# Reading a nanobody interface, swap by swap

The target is chloroplastic adenylosuccinate synthetase from Pentapetalae.

Target sequence: MLDIDFGTYPFVTSSSPSAGGICTGLGIAPRVLGDLVGVVKAYTTRVGSGPFPTENLGKEGDLLRLQGQEFGTTTGRPRRCGWLDIVALKYCCQINGFSSLNLTKLDVLSDFPAIQLGVAYKTSDGTPIKSFPGDLRLLEQVKVEYEVLPGWNSDISNVRSYSELPKAARQYVERIEELVGVPIHYIGVRPGRDALIYK

Starting nanobody (both chains are numbered sequentially): QVQLQESGGGLVQPGGSLRLSCAASGRSISDFNSSWFRQAPGKEREFVAVANVVNGRIFYADSVQGRFTVSRDDAKNTVYLQMNSLKPEDTAVYYCAILSSRSGGGLELYWGQGTQVTVSA

Structure prediction before any mutation:
């Protein structure tokens, strides 16, 4: 498996190779024959040294790692963490043919006053990049444009229905749906399958 | 280097209005996401509003939605927060912040000095 993230519990990573493992942390949940469901964290993580445009090497990335317990289960090595990369997620949805997404670990974002989405790429000179770059060297050099959304500053781990999520949390979920063009049907708010919210 | 100076705070009765200003110098506000945060005594700093430059979207915290409005005047290099229907819970020091790119992912906050808003009878 050239593009796998065995540390991403409870799901296995993408079923297909991608440019430098950009779909790392994206899993597949079986549902119905002919339908594919992507499993994605509410933020981005990566194992290994490939390109990670939304990687956050500052305090926000440290908090994601701590709150998400983003360490290798056998090695204890820290995973690379950053904001959710919509450009990469949309690409991964297209190449894998996902009909819907399960968004996991939304609770990890609960303590951020503001949350960011990587919504577009530019070249270093500021020229918009229209399609996802297949060239790893180009991907390593992109600049990310971010959209900033409000945080919810509340514990959501015991929420079990979508309408009971804080408005800011619902805004985050719905904005991802809008940007990616794929519905989100399940939302994870803590470890375990009994903590999924159906949307 | 960008410098931010908030003004317009003060004492106001519940139901009243205030308009906060955040004057920027050193760089144009049109280059950055403009945001407002606030901090009440004994609490952590919390998000109030952001105006996103990438797509023009404006987001508000739930607690202020429909009562507060962000605007800007590019000629004066100034961001505004119009606060209507003020409640005692809005009492805080209000901070303007610019969110600017950094190498290695995400936007970094650059803070102003803050301006006190007190809502009491």
């Amino acid at each position: 498996m050239l593009d796998i993230d065995f540390g991403t519990y409870p799901f296995v990573t993408s079923s297909s190779p991608s440019a430098g493992g950009i779909c790392t942390g994206l899993g597949i949940a079986p549902r119905v024959l002919g339908d594919l469901v992507g499993v994605v964290k509410a933020y981005t993580t990566r194992v290994g040294s490939g390109p990670f445009p939304t990687e956050n090497l500052g305090k926000e990335g440290d908090l994601l790692r701590l709150q998400g317990q983003e360490f290798g289960t056998t090695t204890g090595r820290p995973r690379r963490c950053g904001w959710l990369d919509i450009v990469a997620l949309k690409y991964c949805c297209q190449i894998n043919g996902f009909s819907s997404l399960n968004l996991t670990k939304l609770d990890v974002l609960s303590d951020f006053p503001a949350i960011q989405l990587g919504v577009a790429y530019k070249t270093s000179d500021g020229t918009p990049i229209k399609s996802f770059p297949g060239d790893l060297r180009l991907l390593e050099q992109v600049k990310v444009e971010y959209e900033v959304l409000p945080g919810w500053n509340s514990d959501i781990s015991n929420v079990r229905s979508y309408s009971e999520l804080p408005k800011a949390a619902r805004q985050y979920v719905e904005r991802i749906e809008e940007l990616v063009g794929v519905p989100i049907h399940y939302i994870g708010v803590r470890p375990g399958r009994d903590a999924l919210i159906y949307k | 280097q960008v410098q931010l100076q908030e003004s317009g705070g003060g004492l106001v009765q519940p139901g009243g209005s205030l308009r906060l200003s955040c004057a920027a110098s050193g760089r144009s506000i049109s280059d950055f996401n403009s945001s407002w945060f606030r901090q009440a005594p004994g609490k952590e700093r919390e998000f109030v509003a952001v105006a996103n430059v990438v797509n023009g979207r404006i987001f508000y915290a739930d607690s202020v939605q429909g009562r507060f409005t962000v605007s800007r005047d590019d000629a004066k290099n100034t961001v505004y927060l119009q606060m209507n229907s003020l409640k005692p819970e809005d009492t805080a020091v209000y901070y303007c912040a610019i969110l600017s790119s950094r190498s290695g992912g995400g936007l970094e906050l650059y803070w102003g000095q803050g301006t006190q808003v007190t809502v009491s009878a």

Every structure and binding effect here is inferred by computation, not observed in an experiment.

## CDR2 and CDR3 contacts

Step 1. The binder's V54, in CDR2, rests against target strand residues V119, E145 and E147. How would you describe the impact of V54→F on binding?

Result: Negative, by prediction, so the starting design remains the current lead. F54 keeps target V119 and E145 but trades E147 for A120. That exchange doesn't clearly explain the loss.

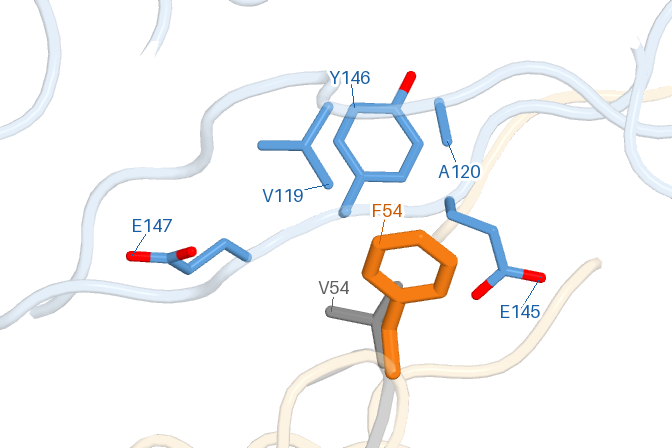
V54→F near target V119, A120 and E145–E147, with the old side chain gray, the new one orange and target residues blue. In every panel, a dashed line is a polar contact in that particular model; the description keeps to bonds found in a majority of the models.

Step 2. In CDR3, R102 hydrogen-bonds to target N56 and forms a salt bridge with E60. Does R102→Q make a better or a worse binder?

Result: Neither; predicted binding stays comparable, and the swap is not kept. Q102 has no lasting contact, so those polar links probably add little, as is common where water competes.

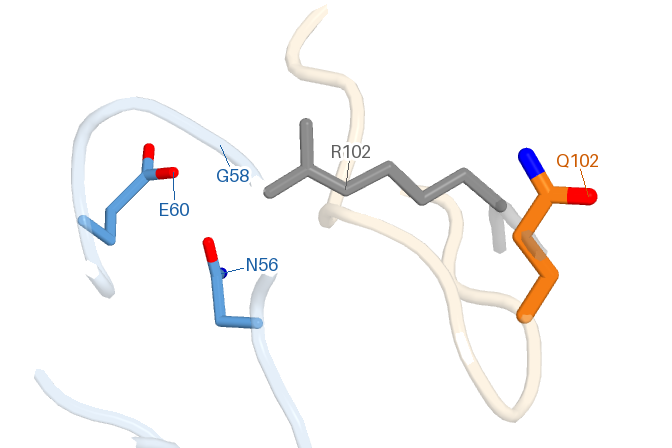
R102→Q near target N56, G58 and E60.

Step 3. The binder's N55 hydrogen-bonds to target E147, and its G106 backbone to target Y146. Evaluate N55→V with G106→H: better, worse or equivalent?

Result: A far worse binder in the prediction, and both swaps are dropped. No reliable bound arrangement emerges. Valine's side chain cannot hydrogen-bond, and histidine may crowd the loop; either could be responsible.

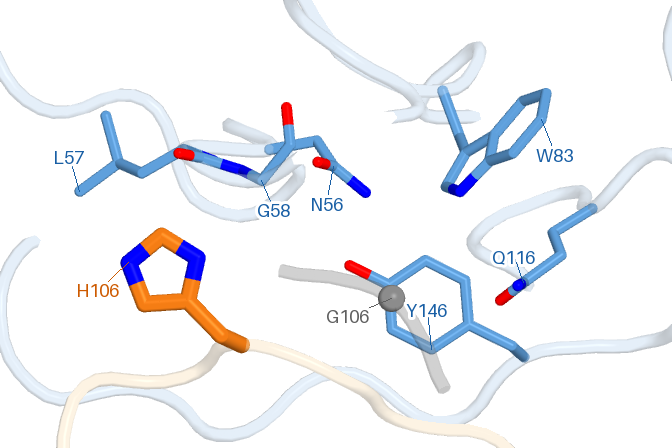
G106→H, with the variant overlaid on the earlier pose, near target N56–G58, W83, Q116 and Y146.

Step 4. N33, in CDR1, grazes target Y146 and V148, while V54 meets V119, E145 and E147. CDR3's L107 lies against target Q116 and Y146, its backbone bonding to Q116. Do N33→D, V54→F and L107→M together lose or gain affinity?

Result: They lose a great deal of predicted affinity and are discarded. The binder's placement becomes uncertain. Aspartate may be unwelcome near the acidic target strand, but this step cannot single it out.

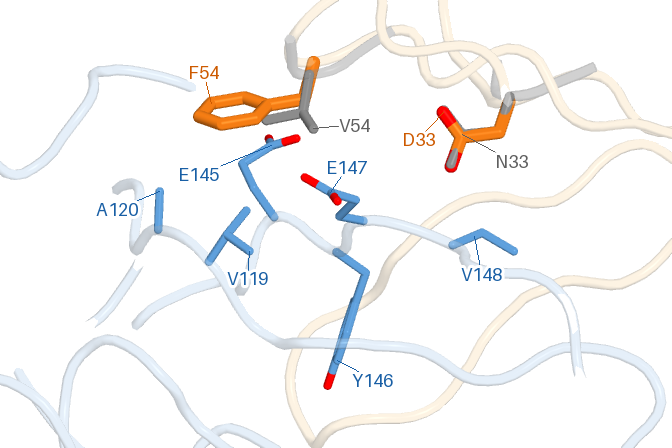
V54→F and N33→D near target V119, A120 and E145–V148.

Step 5. Again, V54 meets target V119, E145 and E147, N55 bonds to E147, and L107 contacts Q116 and Y146. Do V54→F, N55→S and L107→M improve, impair or maintain binding?

Result: They improve predicted binding, and this variant becomes the current lead. F54 covers target V119, A120 and E145, S55 preserves the E147 bond, and M107 leans on Q116. Since F54 alone fared worse, its companions seem to matter; perhaps the smaller serine accommodates the ring.

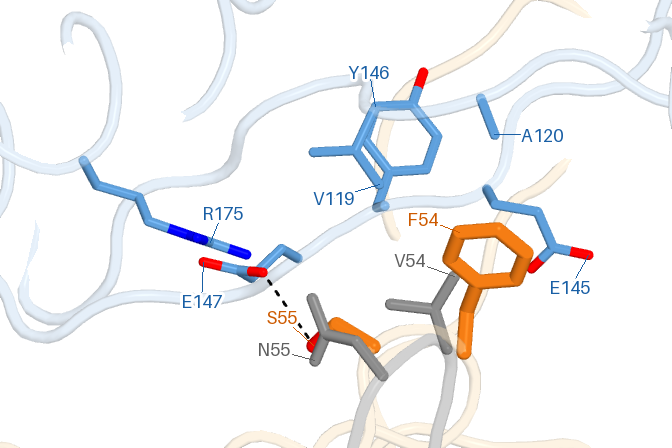
V54→F and N55→S near target V119, A120, E145–E147 and R175.

## Along the target strand

Step 6. In the current lead, N33 hydrogen-bonds to the target's Y146 backbone and sits against V148. What is the impact of N33→D alone?

Result: Negative, according to the prediction, so N33 stays. D33 only brushes those residues. Asparagine can donate a hydrogen bond to a backbone carbonyl and aspartate cannot, which likely explains the loss.

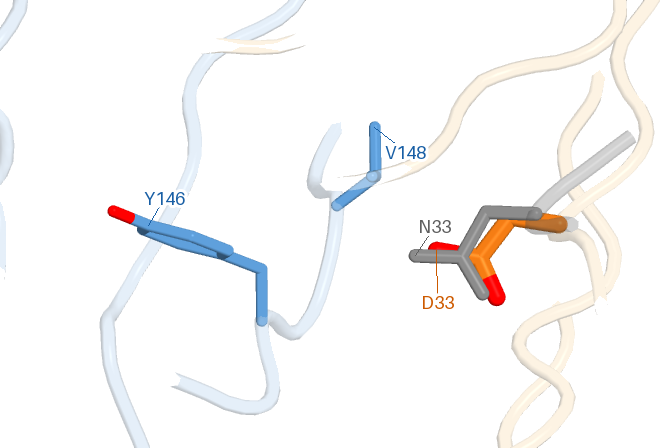
N33→D near target Y146 and V148.

Step 7. In CDR2, N52 touches target E147 and bonds to the V148 backbone, while F59 spans E147, L149 and P150. Do N52→L and F59→Y make a better or a worse binder?

Result: A much worse one, as modelled, and neither is kept. The complex has no dependable arrangement. Leucine cannot supply the side-chain bond, and tyrosine's hydroxyl may fit poorly, but their effects aren't separated.

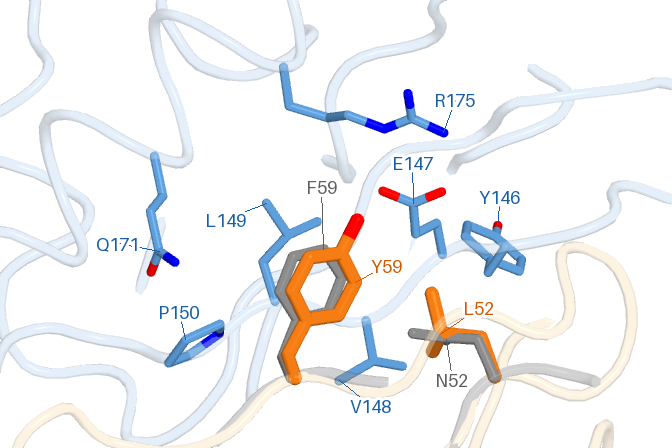
F59→Y and N52→L, with the variant overlaid on the earlier pose, near target Y146–P150, Q171 and R175.

## The CDR3 glycines and CDR2

Step 8. The binder's G106 now just skims target loop residues E55 and N56. Evaluate G106→K: better, worse or equivalent?

Result: Worse, by prediction, so glycine stays. K106 finds no stable partner, although the binder's M107 picks up target W83. The loop may need glycine's flexibility or small size.

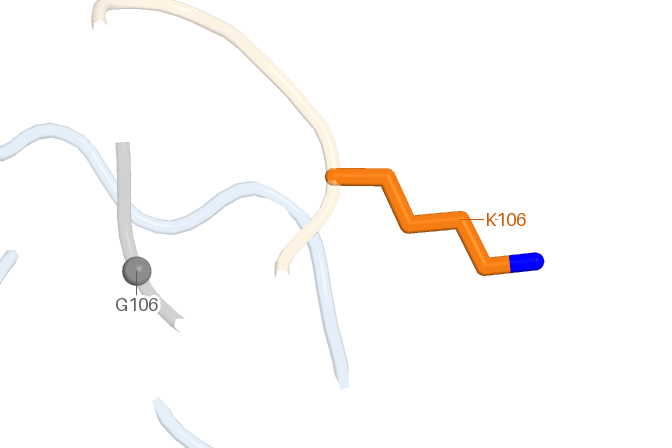
G106→K, with the old binder overlaid on the new pose and no target residue close enough to draw.

Step 9. The binder's S55 bonds to target E147, G104 makes no consistent contact, and G106 skims target E55 and N56. Do S55→V, G104→S and G106→N lose or gain affinity?

Result: They lose predicted affinity and are set aside. V55 touches target E147 without a hydrogen bond, S104 stays unengaged, and N106 meets target L57. The binder's R57 gains a salt bridge to E147, apparently too little to offset the missing bond or glycines.

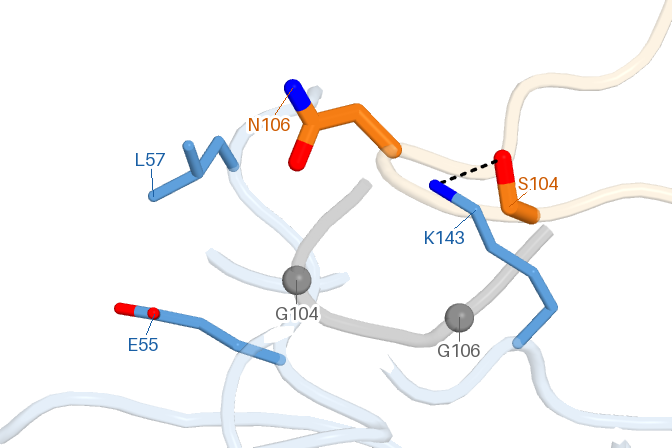
G106→N and G104→S, with the old binder overlaid on the new pose, near target E55, L57 and K143.

Step 10. The binder's F54 covers target V119, A120 and E145, S55 bonds to E147, and M107 leans on Q116. Do F54→I, S55→N and M107→L improve, impair or maintain binding?

Result: They sharply impair modelled binding, so the current lead holds. I54 loses target A120, N55 keeps the E147 bond, and L107 touches Q116 and Y146. These modest changes don't explain so large a drop.

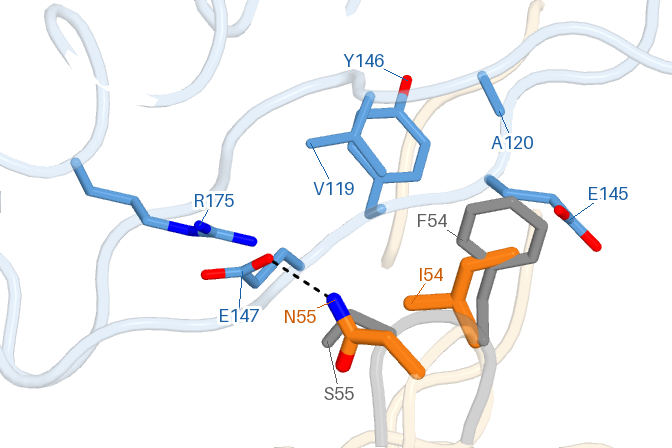
F54→I and S55→N near target V119, A120, E145–E147 and R175.

Step 11. CDR2's V53 has no regular target partner, and CDR3's G105 lightly touches target E55. What is the impact of V53→S with G105→R?

Result: Positive, by prediction, and both swaps enter the current lead. S53 remains unengaged, and R105 only grazes target P53, E55 and L57. The binder's S103 gains bonds to the target backbone at Q141 and V142, and G104 at V142, while framework D62 leaves target K167. A repositioned CDR3 may be the benefit, though neither swap is tested alone.

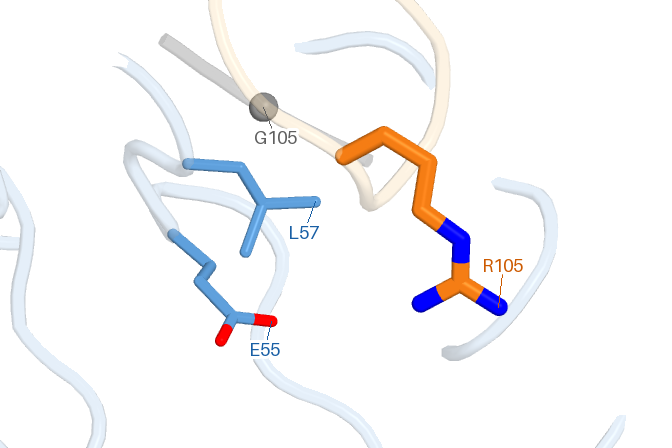
G105→R, with the old binder overlaid on the new pose, near target E55 and L57.

## The flanks of CDR3

Step 12. The binder's L109 makes no sustained contact with the target. Does L109→Y make a better or a worse binder?

Result: A better one, as computed, and it becomes the current lead. Y109 brushes target E60, A114, Q116 and V148, and the binder's R105 now hydrogen-bonds to the target's L57 backbone. The binder's S101 loses target V144 and Y146, and S103 loses Q141. Tyrosine may help indirectly by reseating the loop.

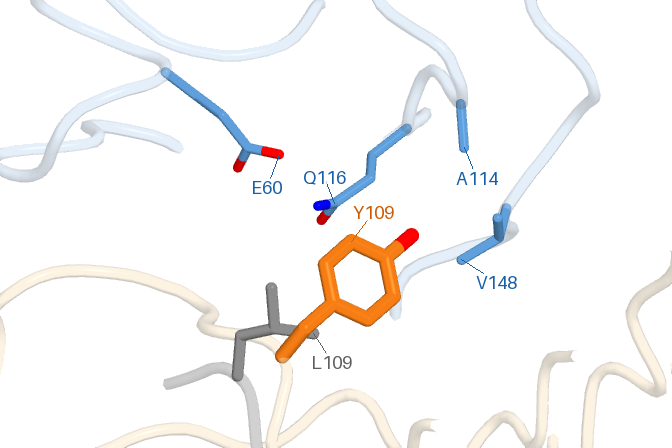
L109→Y near target E60, A114, Q116 and V148.

Step 13. In CDR3, L99 rests on target Q116, and M107 now on Y146. Evaluate L99→H with M107→F: better, worse or equivalent?

Result: Worse in the prediction, so neither is adopted. H99 scarcely reaches target Q116, while F107 keeps Y146. The binder's Y109 gains a bond to target E60. Its R105 trades the bonds to target L57 for a salt bridge with E55, close to the like-charged R80. Looser packing and lost backbone bonds may outweigh the gains.

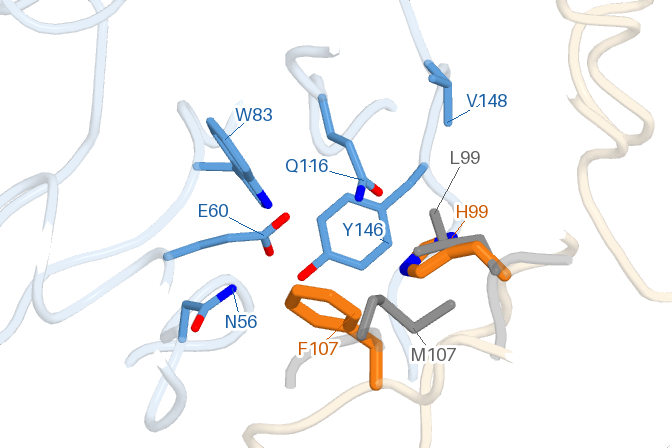
M107→F and L99→H near target N56, E60, W83, Q116, Y146 and V148.

## CDR1 and CDR2 against the strand

Step 14. The binder's N33 bonds to the target's Y146 backbone and touches V148. F54 covers target V119, A120 and E145, and F59 spans E147, L149 and P150. Do N33→V, F54→K and F59→H lose or gain affinity?

Result: They lose heavily in predicted affinity, and none is kept. V33 retains only target V148, K54 only E145, and H59 only P150. The binder's R57 gains a salt bridge to target E147, but S55 loses its bond there and R105 its backbone-to-backbone bond with target L57. The combined loss of packing and hydrogen bonds is the likely cause.

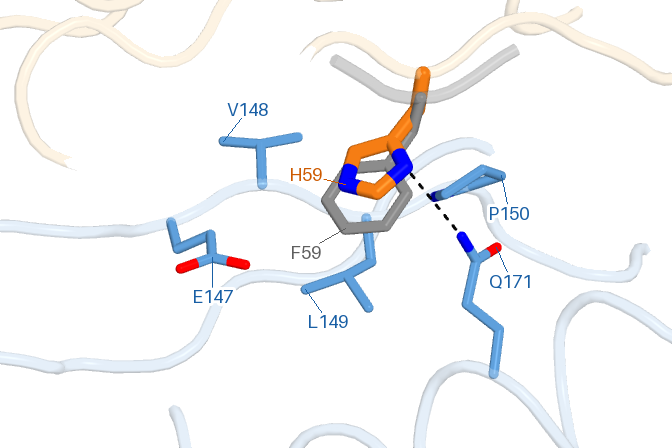
F59→H near target E147–P150 and Q171.

Step 15. CDR1's S35 grazes target V148, CDR2's V50 sits against it, and S55 touches and bonds to target E147. Do S35→R, V50→Y and S55→D improve, impair or maintain binding?

Result: They severely impair predicted binding, leaving the current lead unchanged. No trustworthy placement is found. Two bulky side chains may crowd target V148, and aspartate may repel E147.

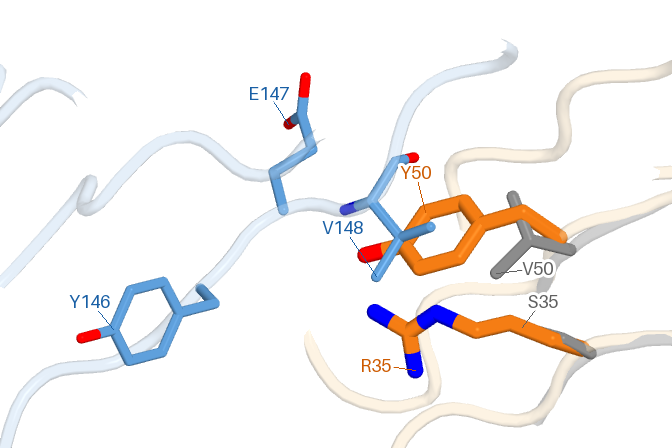
V50→Y and S35→R, with the variant overlaid on the earlier pose, near target Y146–V148.

## What this target wants

The best design comes from step 12 and carries V53→S, V54→F, N55→S, G105→R, L107→M and L109→Y. It is predicted to bind far better than the start, with a confidently modelled interface.

Final sequence: QVQLQESGGGLVQPGGSLRLSCAASGRSISDFNSSWFRQAPGKEREFVAVANSFSGRIFYADSVQGRFTVSRDDAKNTVYLQMNSLKPEDTAVYYCAILSSRSGRGMEYYWGQGTQVTVSA

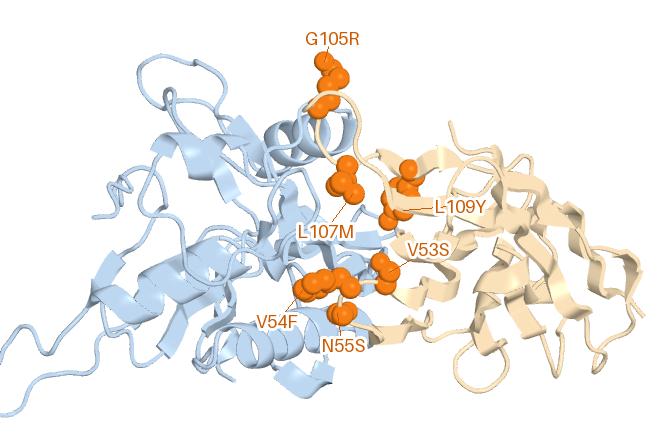
The final complex, with the target pale blue, the binder pale orange and side chains that differ from the start as orange spheres.

The predictions favor a binder that grips the target's E145–P150 strand with neutral hydrogen-bond donors: N33 and N52 to the backbone, and S55 to E147. Nonpolar side chains surround them, with V50 on target V148, F47 and F59 on P150, F37 on P113 and A114, and F54 on V119 and A120. F54 is favored only alongside S55 and M107. The binder's R57 and D62 add salt bridges to target E178 and K167, though neither was varied.

In CDR3, the predictions favor L99 against target Q116, M107 against Y146, a flexible G106 and an aromatic Y109. R105, which arrived with S53, holds the target's L57 backbone, whereas R102's charge seemed dispensable in the starting design.

They disfavor aspartate at binder position 33 and lysine at 106. On weaker evidence from combined swaps, they also argue against losing the donors at 52 and 55, replacing the phenylalanines at 54 and 59, or adding bulk at 35 and 50.